# Working through mutations in a minibinder for FabZ

The target was FabZ, a 3-hydroxyacyl-ACP dehydratase from the PVC group of bacteria. None of these binders was made or assayed, so every structure and binding effect below is a prediction.

Target sequence, possibly one domain of the protein: MELPVFANVYNKSGEELLPHRPPFLFVDTLISADETGALGEYTYTEEKNSFFKGHFPDFPVVPGVVLVESMAQVAGAALVARNALGGKDKTASFLLAAVENARFRRPVRPGDKLVTVVNYVRLRPKLGVFALKGYVGDELAAECEVKCVLGEKDK

Starting minibinder, 87 residues: MRELTDDEKALAAIVMGIMAAFDKAILEEPDIPVNAKNAGLYFAAFAYVLEGGSLEEVKKVFEDAKKNALDDDELIEKVGDFLLKNR

The binder's first helix lay against target residues including His55, Phe56, Gly64, Val65 and Phe104. The following loop and the start of helix 2 made backbone hydrogen bonds along the target from Ala97 to Arg103. Helix 4 presented acidic side chains to the target's Arg122, Arg124, Lys126 and Lys147, and a leucine to its Leu95 and Val149.

Each round mutated the current lead, meaning the best design so far, and was judged against it.

## Round 1: A25G

Ala25, in the binder's first helix, rested against the target's Phe104. Replacing it with glycine was predicted to impair binding severely.

The variant could not be placed reliably on the target. Glycine removes the contacting methyl group and tends to destabilize helices, either of which may explain the loss.

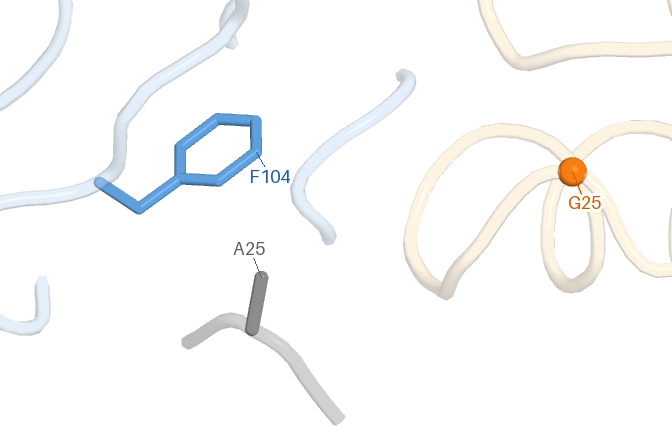
A25G near target Phe104, with the variant laid onto the earlier design's pose; close-ups show old side chains in gray, new ones in orange and target residues in blue. These views use one predicted model apiece and draw its polar contacts as dashes; a bond that most other predictions lack is treated as absent in the text.

## Round 2: L84V

Binder Leu84, in helix 4, met the target's Leu95 and Val149. Predicted affinity was lower with valine there.

No dependable bound structure emerged. Valine is shorter and less suited to helices, so it may have struggled to reach this hydrophobic patch.

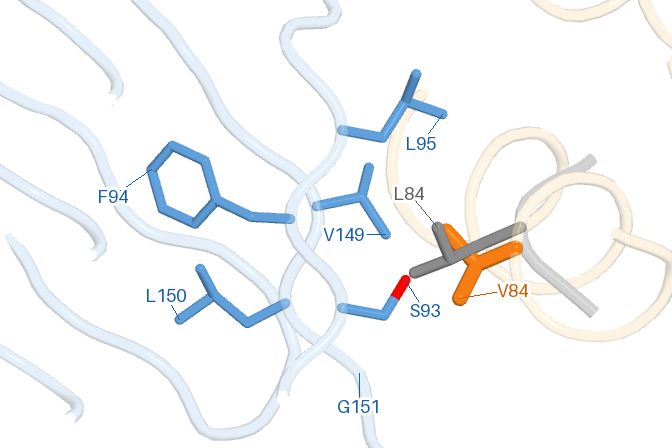
L84V with target residues including Leu95 and Val149.

## Round 3: N38F and L84F

Phenylalanine replaced both Leu84 and the binder's loop residue Asn38, which only grazed target Ala97 and Ala98. The pair was expected to reduce affinity.

The binding mode became uncertain. A rigid ring might fit poorly where Leu84 had met the target, but the two effects could not be separated.

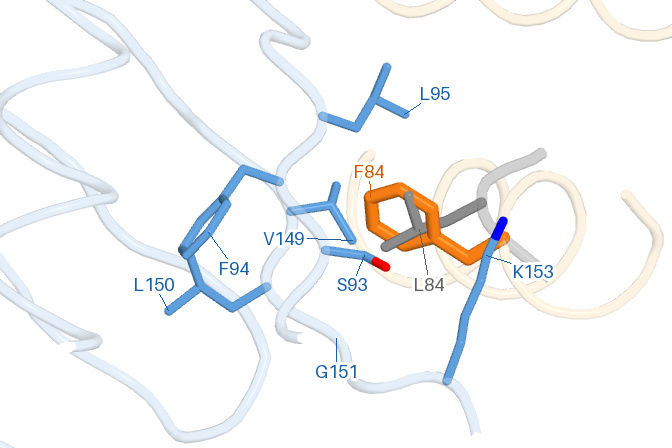
L84F with target residues including Phe94, Leu95 and Val149.

## Round 4: F22M, L41R, L83M and L84N

Binder Phe22 nestled against target Gly64, Val65, Val99 and Phe104, while Leu41 covered target Ala97. Leu83 brushed the target's Leu95, beside Leu84. Mutating them together was predicted to be very harmful.

No credible complex resulted. Losing an aromatic ring while putting charged and polar groups into hydrophobic contacts offered several possible causes.

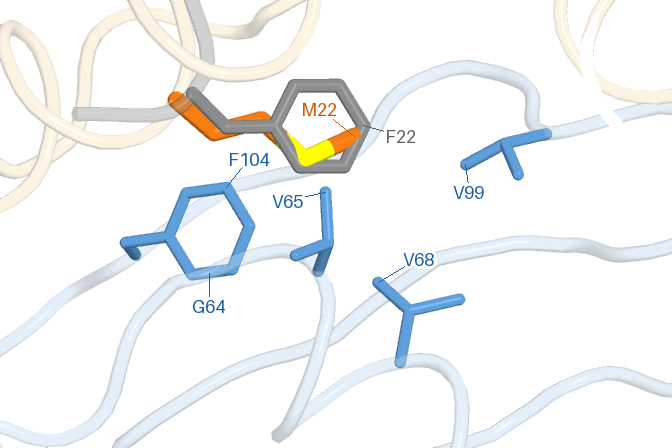
F22M with target Gly64, Val65, Val68, Val99 and Phe104.

## Round 5: G40D

Gly40, early in the binder's second helix, formed a backbone hydrogen bond with target Ala97. With aspartate, predicted affinity was far lower.

The variant's position on the target was unresolved. Such a close backbone approach probably left little room for a side chain, particularly a charged one.

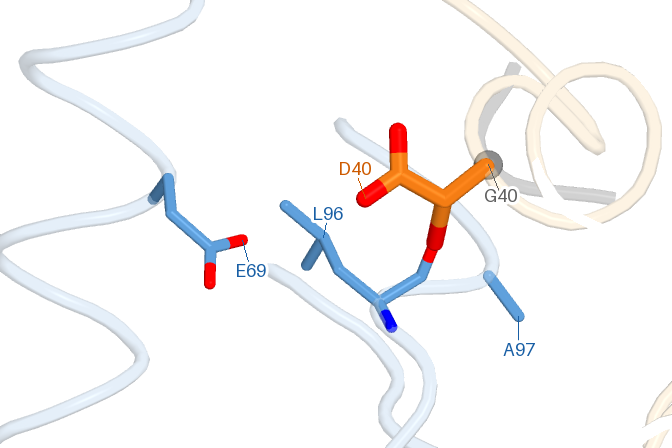
G40D with target Glu69, Leu96 and Ala97.

## Round 6: F22W, P33W, V34I and E77D

Besides enlarging Phe22, this round changed binder Pro33, which lay against target Asn101 and Arg103, and Val34, whose backbone bonded to target Asn101 and Ala102. It also shortened Glu77, which formed a salt bridge with target Arg124 and touched Leu127. The set was expected to reduce affinity sharply.

Again there was no trustworthy structure to inspect. The bulky tryptophans may have crowded the interface, though no mutation was isolated.

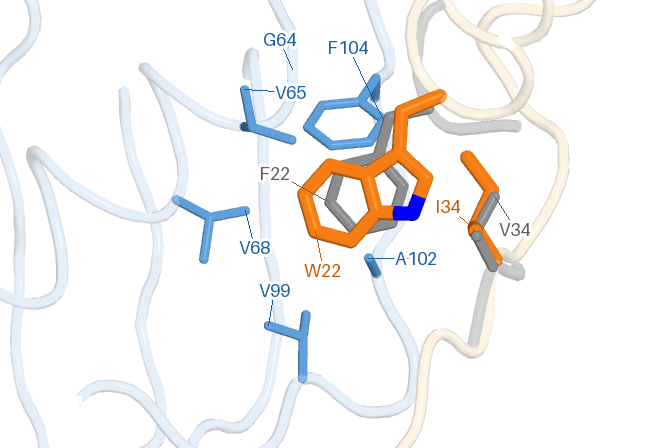
F22W and V34I with target residues including Val65, Val99, Ala102 and Phe104.

## Round 7: I32T and K37F

Both binder loop residues made only glancing contact, Ile32 with target Ala102 and Arg103, and Lys37 with target Val99. The mutations were predicted to be harmless but no real help, and were not kept.

Thr32 stayed peripheral, while Phe37 leaned on target Glu100. Binder Asp31 gained a backbone hydrogen bond to target Phe104 as Ala25 lost contact with that residue, so gains and losses may have cancelled.

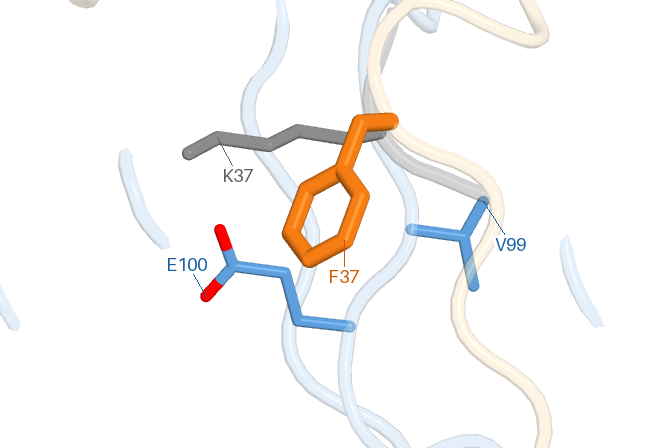
K37F with target Val99 and Glu100.

## Round 8: I26Q and L84F

Binder Ile26 sat against the target's Pro63, Gly64 and Phe104. Changing it to glutamine, with phenylalanine again replacing Leu84, was predicted to impair binding.

No bound arrangement could be trusted. A polar amide seemed a poor match for that nonpolar surface, but L84F could also have been responsible.

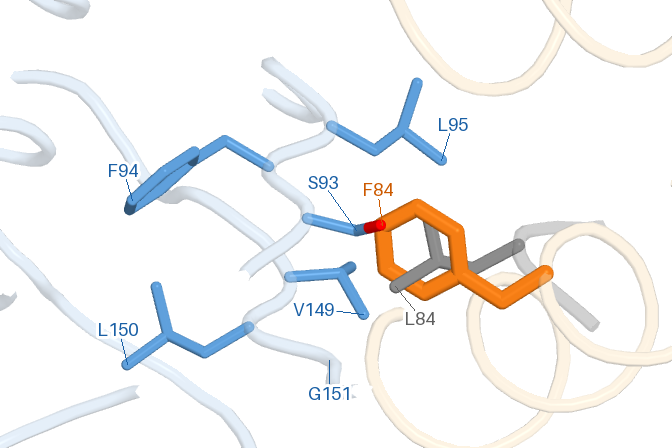
L84F with target residues including Ser93, Leu95 and Val149.

## Round 9: I32E and A36G

Ile32 lay at the interface's edge, and binder Ala36 made a backbone hydrogen bond to target Val99. Predicted affinity was higher with both mutations, and this variant became the current lead.

Glu32 remained marginal and Gly36 kept the bond. Binder Asp31 added a backbone bond to target Phe104, while Val34 lost its bond to target Asn101 but settled against Ala102. The loop may have found a better fit, although these small shifts did not clearly explain the gain.

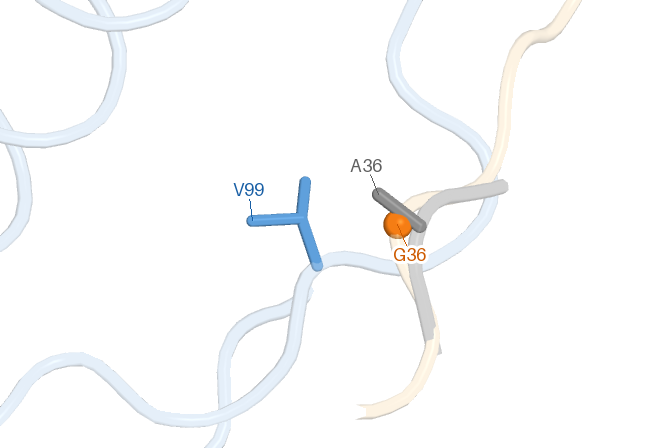
A36G with target Val99.

## Round 10: D81E

Asp81, in binder helix 4, formed a salt bridge with target Lys126. Lengthening it to glutamate left predicted affinity essentially unchanged, so the current lead stood.

Glu81 kept the bridge and also lay along the lysine, and binder Leu83 came against target Leu95. Either acid apparently served here.

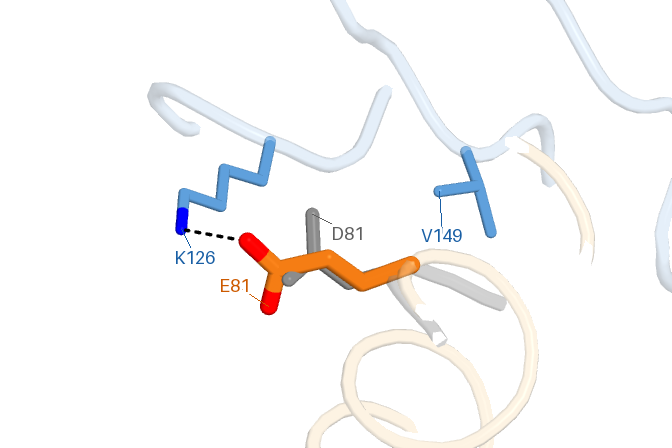
D81E with target Lys126 and Val149.

## Round 11: N38Y

Binder Asn38 still only skimmed target Ala97 and Ala98. Tyrosine was predicted to be helpful and was carried forward.

Tyr38 itself made just a faint contact with target Ala97, so the contacts did not account for the improvement.

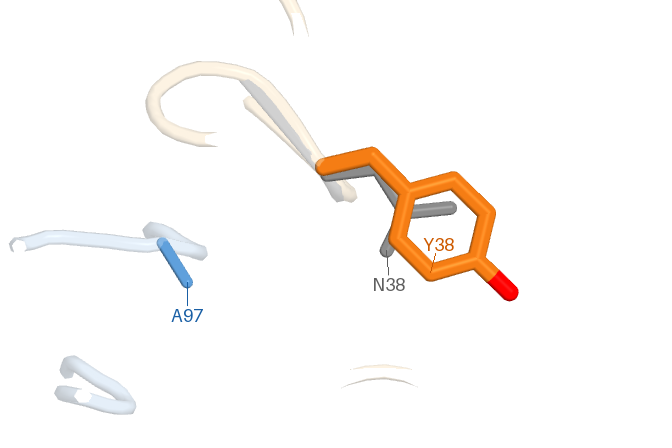
N38Y with target Ala97.

## Round 12: L27V, F43L, A44D and D73S

Binder Leu27 touched target Phe56 and Phe59, Phe43 touched target Val65, and Ala44 touched target Leu95. Binder Asp73 formed salt bridges with target Arg122, Arg124 and Lys147. These mutations were predicted to impair binding greatly.

Val27 hardly reached the phenylalanines, Leu43 lost consistent contact, and Asp44 put a charge against the target's leucine. Ser73 made no salt bridges. Any of these changes could have contributed.

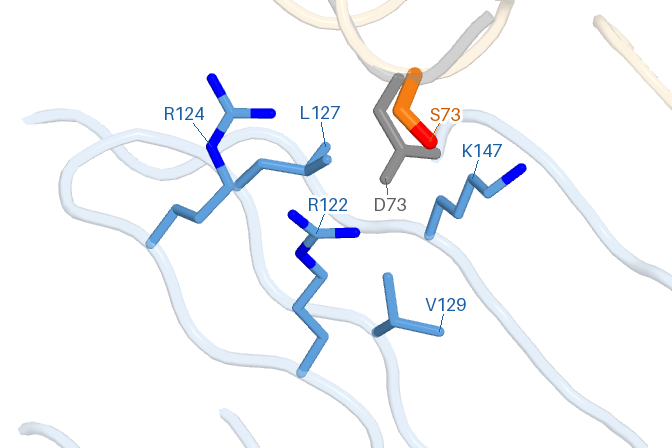
D73S with target residues including Arg122, Arg124 and Lys147.

## Round 13: Y38F, G40P, F46I and D73E

Binder Tyr38 grazed target Ala97, Gly40 bonded to that residue's backbone, Phe46 had no lasting target contact, and Asp73 held its salt bridges. Predicted affinity was much lower for the combination.

Glu73 preserved the bridges, Phe38 met target Ala98, and Ile46 stayed clear. Pro40 pressed against target Leu96 through Val99 without the backbone bond, and several helix 1 contacts disappeared. Proline, which has no amide hydrogen to donate, was a plausible but unproven cause.

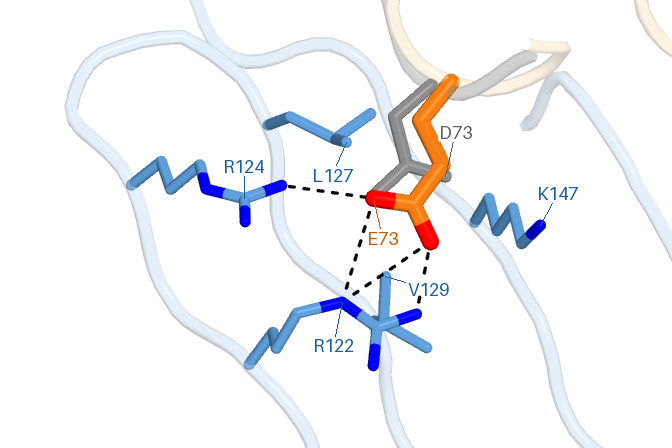
D73E with target residues including Arg122, Arg124, Leu127 and Lys147.

## Round 14: L27D and A44L

Binder Leu27 lay against target Phe56 and Phe59, and Ala44 against target Leu95. Swapping them for aspartate and leucine was predicted to be highly harmful.

The variant found no convincing placement. A charge beside the aromatic rings, extra bulk at position 44, or both may have been at fault.

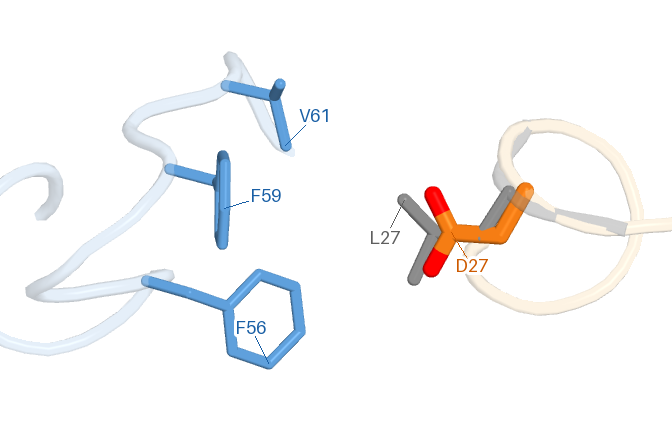
L27D with target Phe56, Phe59 and Val61.

## Round 15: I14E, F22Y, G36K and D81E

Binder Ile14 had no regular target contact, while Phe22 touched target Gly64, Val65, Val68, Val99 and Phe104. Gly36 bonded to target Val99, and Asp81 paired with target Lys126. Together the mutations were expected to enhance affinity, giving a new current lead.

Glu14 stayed off the interface, Tyr22 retained target Gly64, Val65 and Phe104, and Glu81 kept its bridge. Lys36 only brushed target Val99, but binder Lys37 took over the backbone bond and gained a salt bridge to target Glu100. This rearrangement may have outweighed the hydrogen bonds lost by binder Asn35 and Ala39, though no single mutation could be credited.

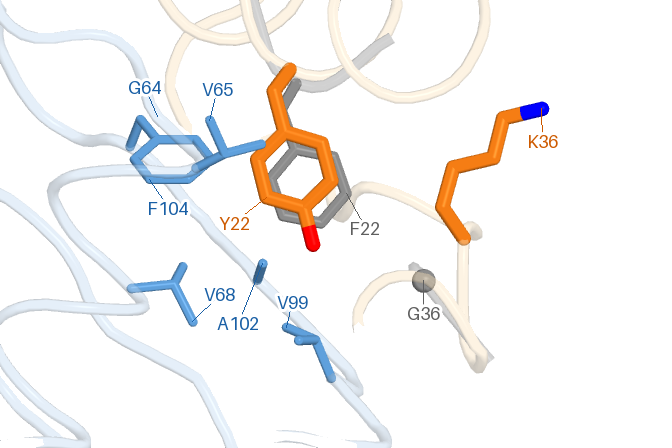
F22Y and G36K with target residues including Gly64, Val65, Val99 and Phe104.

## Round 16: D73N and L84F

Binder Asp73 still engaged target Arg122, Arg124 and Lys147, and Leu84 now touched target Ser93 and Val149. Mutating both was expected to reduce affinity substantially.

Asn73 hydrogen-bonded to target Lys147 but formed no salt bridges, while Phe84 added contacts with target Phe94 and Leu95. Losing the charge was a likely cost, yet L84F had also appeared in earlier unfavorable variants and could not be cleared.

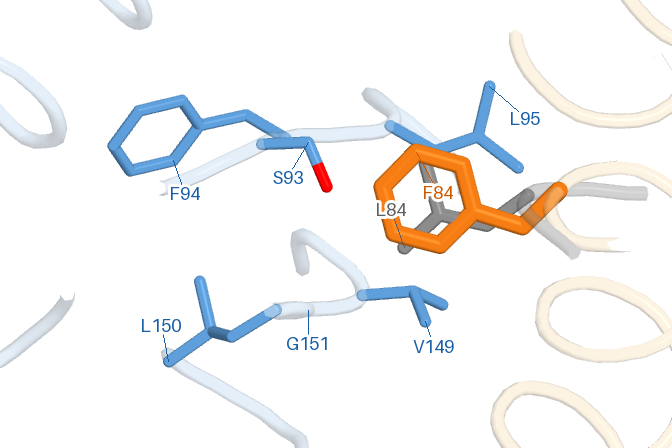
L84F with target residues including Ser93, Phe94, Leu95 and Val149.

## Round 17: D23S

Asp23, in binder helix 1, both hydrogen-bonded to target His55 and rested against it. Serine alone was predicted to be harmful.

Ser23 kept a hydrogen bond but lost the broader contact, suggesting that aspartate's size or charge also mattered.

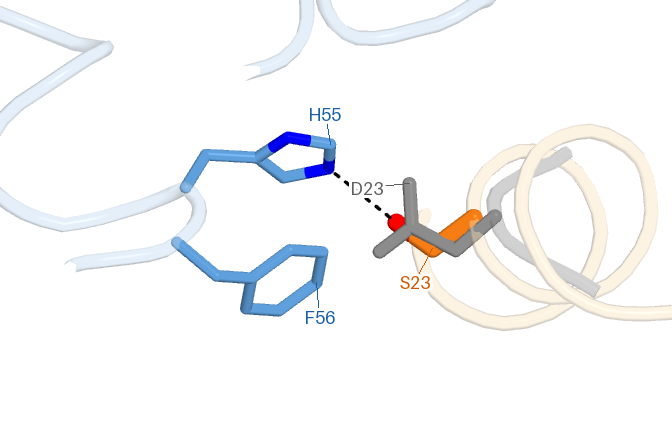
D23S with target His55 and Phe56.

## Round 18: I26V and E77I

Binder Ile26 touched target Pro63 and Phe104, and Glu77 paired with target Arg124. The double mutation was predicted to improve binding and became the current lead.

Val26 kept only the Phe104 contact. Ile77 gave up the salt bridge and lay against target Lys126 and Leu127, while binder Pro30 gained contact and a hydrogen bond with target Arg105. New nonpolar contact or a reseated loop may have supplied the benefit.

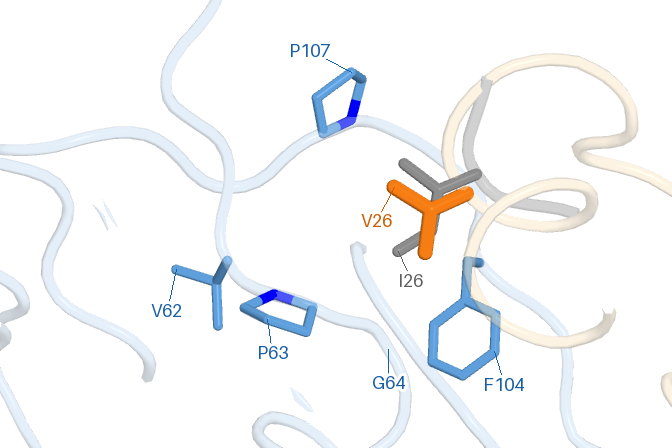
I26V with target residues including Pro63, Gly64 and Phe104.

## The final design

The round 18 variant was the best overall, with a confidently modelled interface and far higher predicted affinity than the start. It carried I14E, F22Y, I26V, I32E, A36K (by way of glycine), N38Y, E77I and D81E.

Final sequence: MRELTDDEKALAAEVMGIMAAYDKAVLEEPDEPVNKKYAGLYFAAFAYVLEGGSLEEVKKVFEDAKKNALDDDELIIKVGEFLLKNR

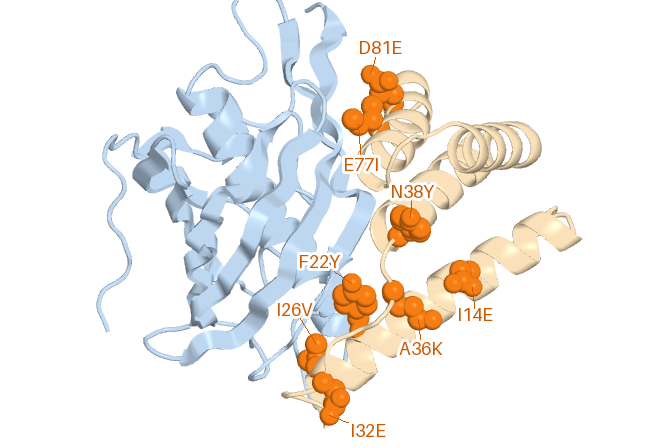
The final complex, with the target in pale blue, the binder in pale orange and side chains that differ from the start as orange spheres.

## What this target wants from a binder

Along helix 1, the predictions favored phenylalanine or tyrosine at binder position 22, alanine at 25 and valine or isoleucine at 26, all facing target Phe104. They also favored Asp23 against target His55 and Leu27 against target Phe56 and Phe59.

The binder's loop and helix 2 did best with backbone hydrogen bonds along the target from Ala97 to Arg103, glycine at 40 and tyrosine at 38. Binder Lys37 paired with target Glu100, and Leu41, Phe43 and Ala44 covered nearby nonpolar residues.

In helix 4, the predictions favored an acid at 73 for target Arg122, Arg124 and Lys147, either acid at 81 for target Lys126, and leucine at 84 for target Leu95 and Val149. Position 77 accommodated a hydrophobic residue.

The clearest mutations to avoid were A25G, G40D, D23S and L84V, each predicted to be harmful alone. Neutralizing position 73, placing charges against hydrophobic patches and putting phenylalanine at 84 also looked unfavorable, though that evidence came only from combinations.